Student: What is the starting design, and how does it sit?

Tutor: It is a nanobody against a RelE/ParE family toxin from the Bacteroidota/Chlorobiota group. All structures and binding effects here are computed, not measured in a laboratory.

Student: I have the sequences, numbered sequentially rather than by an antibody scheme.

Target: MKHVGVDQYWQRHDRLSPAIRKLVEHNFSVIKEYPNHPLLRLKKIDGIWSMRIGSRHRALAIEDGDTIIWFWIGTYRQYLKFIH

Starting nanobody: QVQLVESGGGVVQTGDSLMLSCTVSGHTSRIKNVGWFRQTPRKQREFVAAITWSGDGTIYGNSVKGRFTVSRDNAKNMVYLRMNSLKPEDTAVYFCAVILFRTGLLRSPDMYIYWGQGTQVTVSS

Predicted starting complex, target first:
């Protein structure tokens, strides 16, 4: 399974604190070996995957063939606005 | 992945009309909506218009409603933005972008996966 980030994802990612960026890096290393790791809290709702980044952040992706396309990352409060 | 290229920008006078084109290529089978956004320096991207990939649904931003029309040529994978009665405040870089999943949040730039590089529109007073 291939993971890619689109430009808007990286723009948001690069504005995150160094600490959160390290958590992102860690979580992507874990997802490659343990896709269902419970701390990642991967969920798929209406074709959109979400992944937990620490206690306060989420990343969003879609599947396209064998590729996972990450298009958004932000705070949990911002994420809640997308799903309600 | 999807590539988008905007064209048709330029310098025009207040009251003029202009038509922008968005050429969509690549893996288009997942596209649900195409949107138009615009941006001036110091502002976030403003929603302009969106159209369903099937071409049967449109929505417009309040500032352009009644003046702008979005349309699609189903055979050519092209989306158009016809801009009538242009004003100096319409001066911006215009972008097209695509949504690849079902959502009602068509006005939010965060929902759009792939973006074009933009085309400049300048409306002189």
């Amino acid at each position: 399974m291939k993971h890619v980030g689109v430009d808007q994802y990286w723009q948001r990612h690069d504005r995150l604190s160094p600490a959160i960026r390290k958590l992102v890096e860690h979580n992507f290393s874990v997802i490659k070996e343990y896709p269902n790791h419970p701390l990642l809290r991967l969920k798929k709702i209406d074709g959109i995957w979400s992944m937990r980044i620490g206690s306060r952040h989420r990343a969003l992706a879609i599947e396209d063939g064998d590729t996972i396309i990450w298009f958004w990352i932000g705070t949990y409060r911002q994420y809640l606005k997308f799903i309600h | 992945q999807v590539q988008l290229v905007e064209s048709g920008g330029g310098v025009v006078q207040t009251g003029d009309s202009l038509m922008l084109s968005c050429t969509v290529s690549g893996h288009t089978s997942r596209i649900k909506n195409v949107g138009w956004f615009r941006q001036t320096p110091r502002k976030q991207r403003e929603f302009v218009a969106a159209i369903t990939w099937s071409g049967d649904g449109t929505i417009y931003g309040n500032s352009v409603k009644g003046r702008f029309t979005v349309s699609r040529d189903n055979a050519k994978n092209m989306v158009y933005l016809r801009m009538n009665s242009l004003k100096p405040e319409d001066t911006a870089v215009y972008f097209c972008a695509v949504i690849l999943f079902r959502t009602g949040l068509l006005r939010s730039p965060d929902m759009y996966i792939y973006w074009g590089q933009g085309t400049q529109v300048t409306v002189s007073s």

Tutor: The binder's CDR3 covers the target's strand residues I48, I62, F71 and W72 and reaches helix residues Q8, R12 and F82. CDR1 hydrogen-bonds to the target's E63 and D64.

Student: The first design makes L100F, L105F and Y112R in CDR3. The leucines touch the target's I62 and F82 respectively, and Y112's backbone hydrogen-bonds to its Q8. What happens?

Tutor: Predicted affinity falls, and no reliable pose emerges. The added rings may crowd the interface, but the substitutions can't be judged separately.

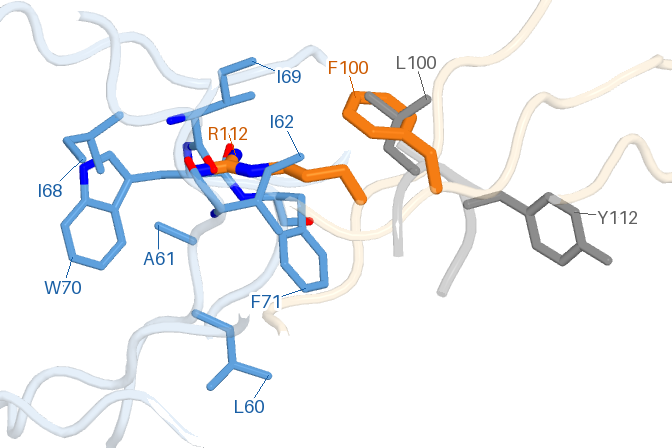
Y112R and L100F overlaid on the parent's pose near target I62 and F71, with old side chains gray, new ones orange and target residues blue. Throughout, dashed lines are the polar contacts of just the one model drawn; the discussion ignores those that don't recur across predictions.

Student: What about R30K, L105I and D110T? R30, in CDR1, bonds to the target's E63 backbone. D110, in CDR3, forms a salt bridge with its R12 and lies against W72 and F82.

Tutor: The modelled interaction gets weaker, with placement uncertain. Threonine has no charge to pair with R12, which may contribute.

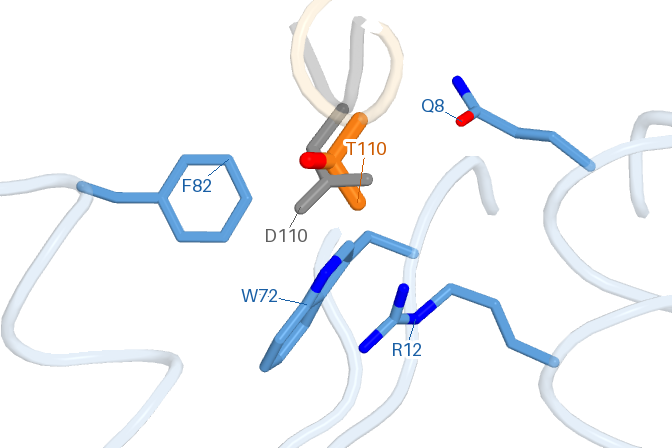
D110T beside target R12, W72 and F82.

Student: And N33L with M111F? N33, in CDR1, has no lasting contact, while M111, in CDR3, touches the target's F82.

Tutor: The pair is computed to be unfavorable. Without a dependable pose, I can only suggest that phenylalanine is too bulky there.

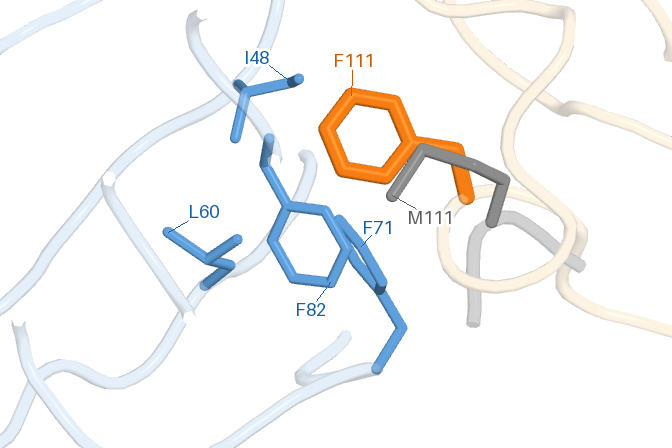
M111F near target I48, F71 and F82.

Student: Next come H27Q, L105W and Y114V. H27, in CDR1, hydrogen-bonds to the target's D64, L105 meets F82, and Y114, in CDR3, grazes V6 and I69.

Tutor: This design is predicted to bind more weakly and finds no clear position. Tryptophan may not fit leucine's space, though either other change could matter.

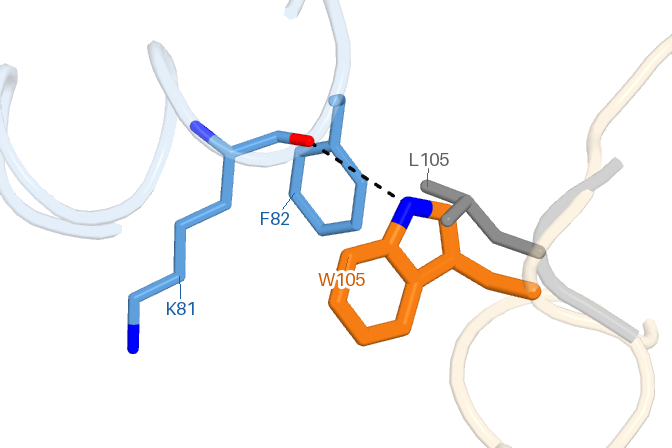
L105W beside target K81 and F82.

Student: How do M111I, Y112T and I113V fare? These CDR3 neighbors contact the target's F82, Q8 and F71 respectively.

Tutor: They are inferior by the score, and the pose is unresolved. All the new side chains branch close to the backbone, which might distort the loop.

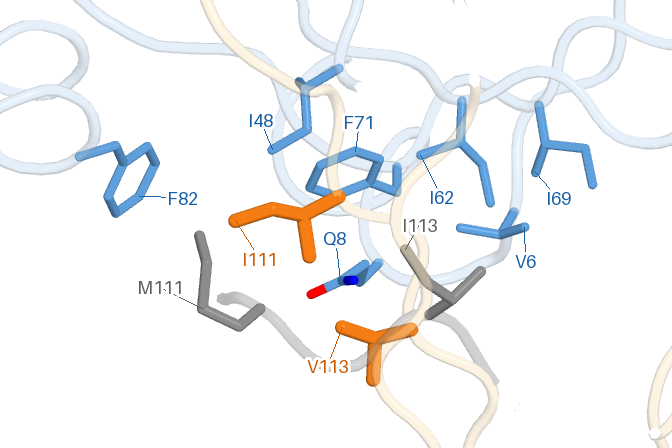
M111I and I113V overlaid on the parent's pose near target F71 and F82.

Student: Suppose D110K and I113T replace the partners of the target's R12 and F71?

Tutor: Predicted affinity drops, with no trustworthy pose. Lysine could repel R12, and threonine offers F71 a smaller, more polar surface.

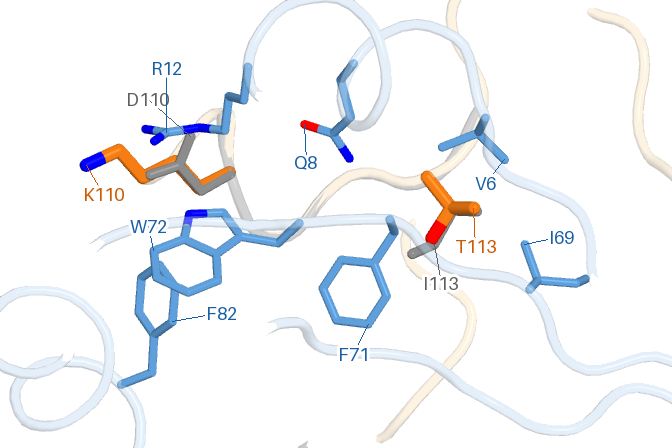
D110K and I113T overlaid on the parent's pose near target R12 and F71.

Student: What of R102S and G104S? Neither CDR3 residue holds a steady target contact.

Tutor: This design is predicted to bind more tightly and becomes the parent. The serines make no lasting contact either. The binder's W115 gains a hydrogen bond to the target's Q8, while H27 loses its bond to D64. Direct contacts don't explain the gain; loop shape might.

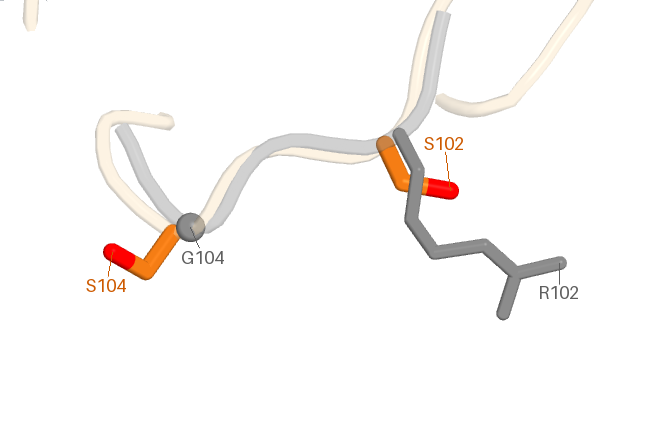
R102S and G104S, with no target residue close enough to draw.

Student: From that parent, what do F101A, I113L and Y114I do? F101, in CDR3, rests on the target's I48, I62 and F71, I113 on F71, and Y114 now on V6.

Tutor: The modelled interaction gets much weaker, and no convincing pose remains. Alanine probably leaves that hydrophobic patch uncovered, although it isn't tested alone.

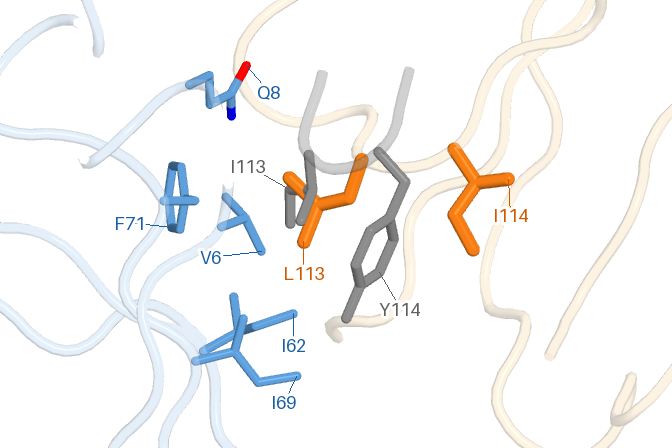
I113L and Y114I near target V6, I69 and F71.

Student: And F101W with D110Y, at that same patch and the salt bridge to the target's R12?

Tutor: Predicted affinity falls sharply, leaving placement in doubt. Tryptophan may overfill the patch, and tyrosine lacks aspartate's charge.

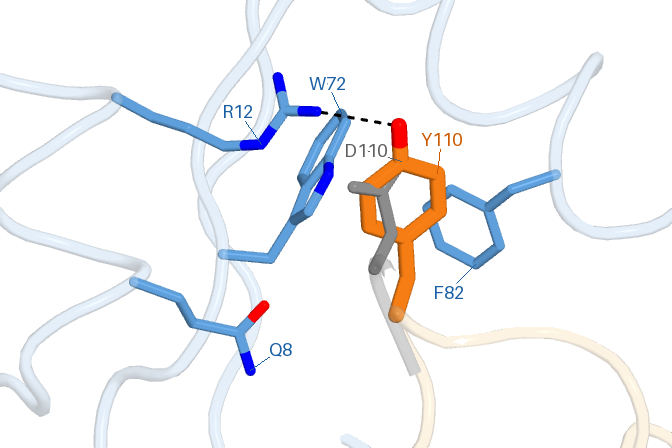
D110Y beside target R12, W72 and F82.

Student: Then L100H and D110G? L100 touches the target's I62, and D110 still pairs with R12.

Tutor: The binder is predicted to bind more weakly, in no well-defined pose. Histidine is a more polar neighbor for I62, and glycine gives up the salt bridge; either could hurt.

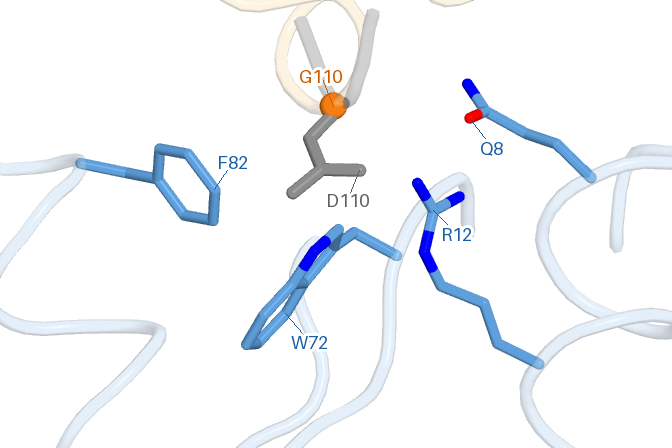
D110G near target R12 and W72.

Student: How about R30W and L105Q? In this parent R30 bonds to the target's E63 backbone and forms a salt bridge with D64. L105 lies on F82.

Tutor: The combination is computed to be strongly unfavorable, and its pose is unreliable. A bulky ring by the acidic residues and an amide by F82 both look poorly matched.

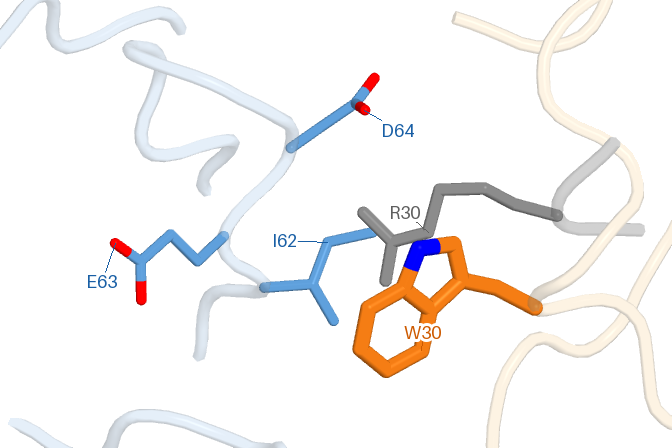
R30W near target I62, E63 and D64.

Student: What follows from L100M and M111A, which alter the contacts with the target's I62 and F82?

Tutor: Predicted affinity rises, making this the parent. M100 still touches I62, while A111 only brushes F82. R30's salt bridge and W115's hydrogen bond disappear. Flexible methionine or smaller alanine may let CDR3 settle better, but neither is isolated.

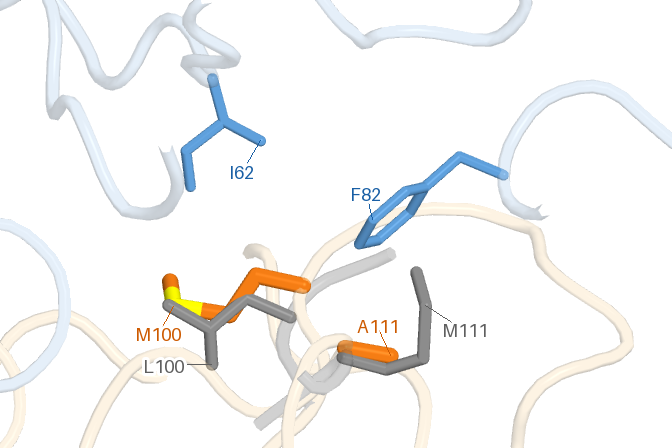
L100M and M111A beside target I62 and F82.

Student: Now R30S, G57S and S108L? R30 retains its bond to the target's E63 backbone. G57, in CDR2, and S108, in CDR3, have no steady contact.

Tutor: The modelled interaction gets stronger, so all three carry forward. S30 hydrogen-bonds to the target's D64, L108 settles against F82, and D110 gains a hydrogen bond to W72. S57 makes no lasting contact. The added hydrophobic cover and hydrogen bonds plausibly share the credit.

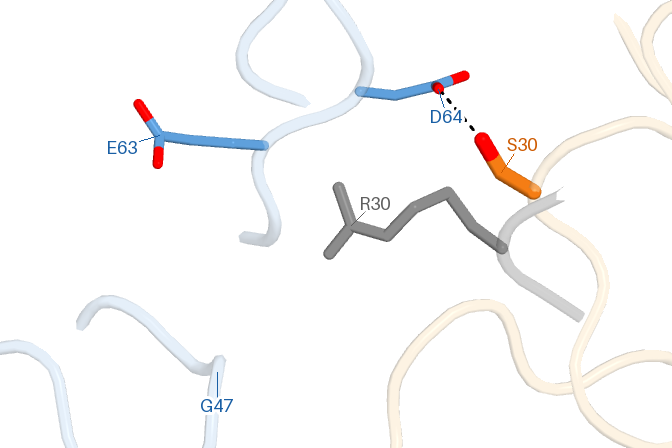
R30S near target E63 and D64.

Student: What about A111V and Y112L? A111 lightly touches the target's F71 and F82, and Y112's backbone bonds to Q8.

Tutor: The design is far inferior by the score, with no dependable pose. Valine may crowd the site. Leucine could keep a backbone bond, but tyrosine's ring may help shape the loop.

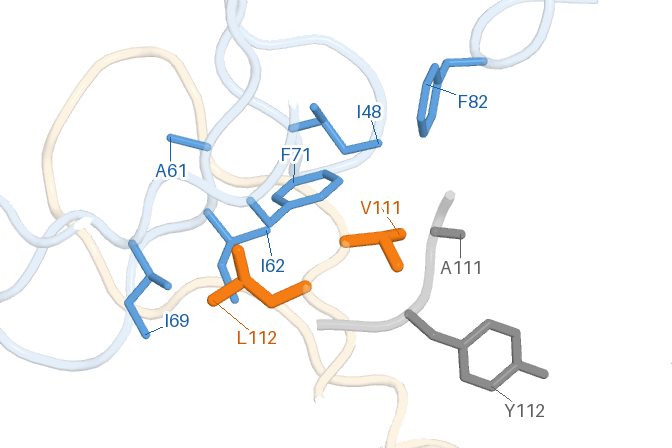
A111V and Y112L overlaid on the parent's pose near target F71 and F82.

Student: And M100V, F101T and Y114K? M100 now just grazes the target's I62 and D64, F101 covers I48, I62 and F71, and Y114 touches V6.

Tutor: It is predicted to bind far more weakly and can't be placed reliably. Threonine and lysine are probably poor replacements for rings on hydrophobic surfaces.

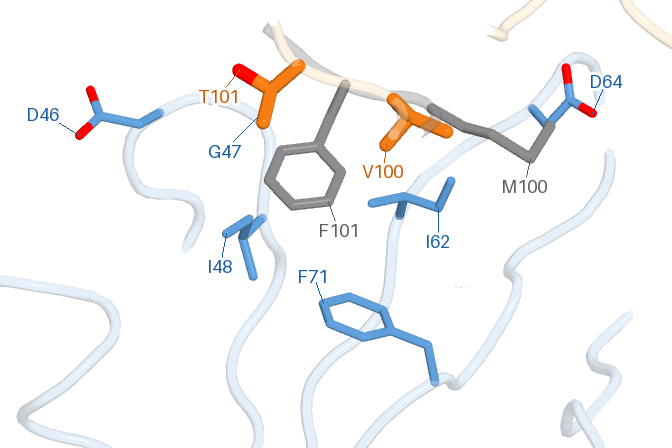
F101T and M100V overlaid on the parent's pose near target I48, I62 and F71.

Student: What if F101L and L105M go in, facing the target's I48, I62 and F71 patch and its F82 respectively?

Tutor: Predicted affinity falls steeply, and the pose is again uncertain. Both remain hydrophobic, so shape probably matters at one or both positions.

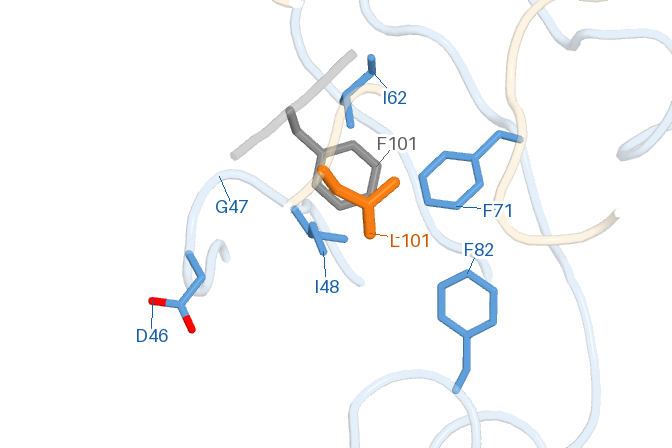
F101L near target I48, I62 and F71.

Student: Which design is best overall?

Tutor: The one carrying R30S, G57S, L100M, R102S, G104S, S108L and M111A. It is predicted to bind far more tightly than the start, with moderate confidence in the interface.

Final nanobody: QVQLVESGGGVVQTGDSLMLSCTVSGHTSSIKNVGWFRQTPRKQREFVAAITWSGDSTIYGNSVKGRFTVSRDNAKNMVYLRMNSLKPEDTAVYFCAVIMFSTSLLRLPDAYIYWGQGTQVTVSS

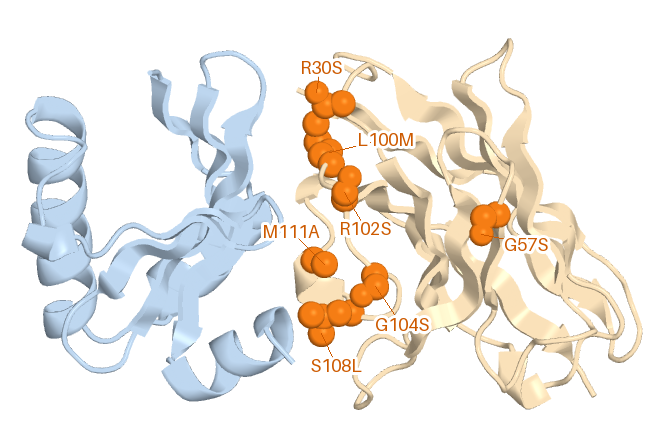
The final complex, with the target pale blue, the binder pale orange and side chains differing from the start as orange spheres.

Student: So what does this target want from a binder?

Tutor: The predictions favor phenylalanine at binder position 101 over the target's I48, I62 and F71, isoleucine at 113 against F71, and leucines at 105 and 108 against F82. They favor aspartate at 110 for R12 and W72, and tyrosines at 112 and 114, the first bonding to Q8 through its backbone and the second touching V6. Hydrogen-bond donors, H27 and S30, suit the target's D64, while flexible M100 and small A111 fit alongside the main contacts.

They disfavor losing the charge at 110, replacing F101 or L105, and putting rings or branched side chains at 111 or rings at 100. Every design changes several residues, so these preferences remain inferences.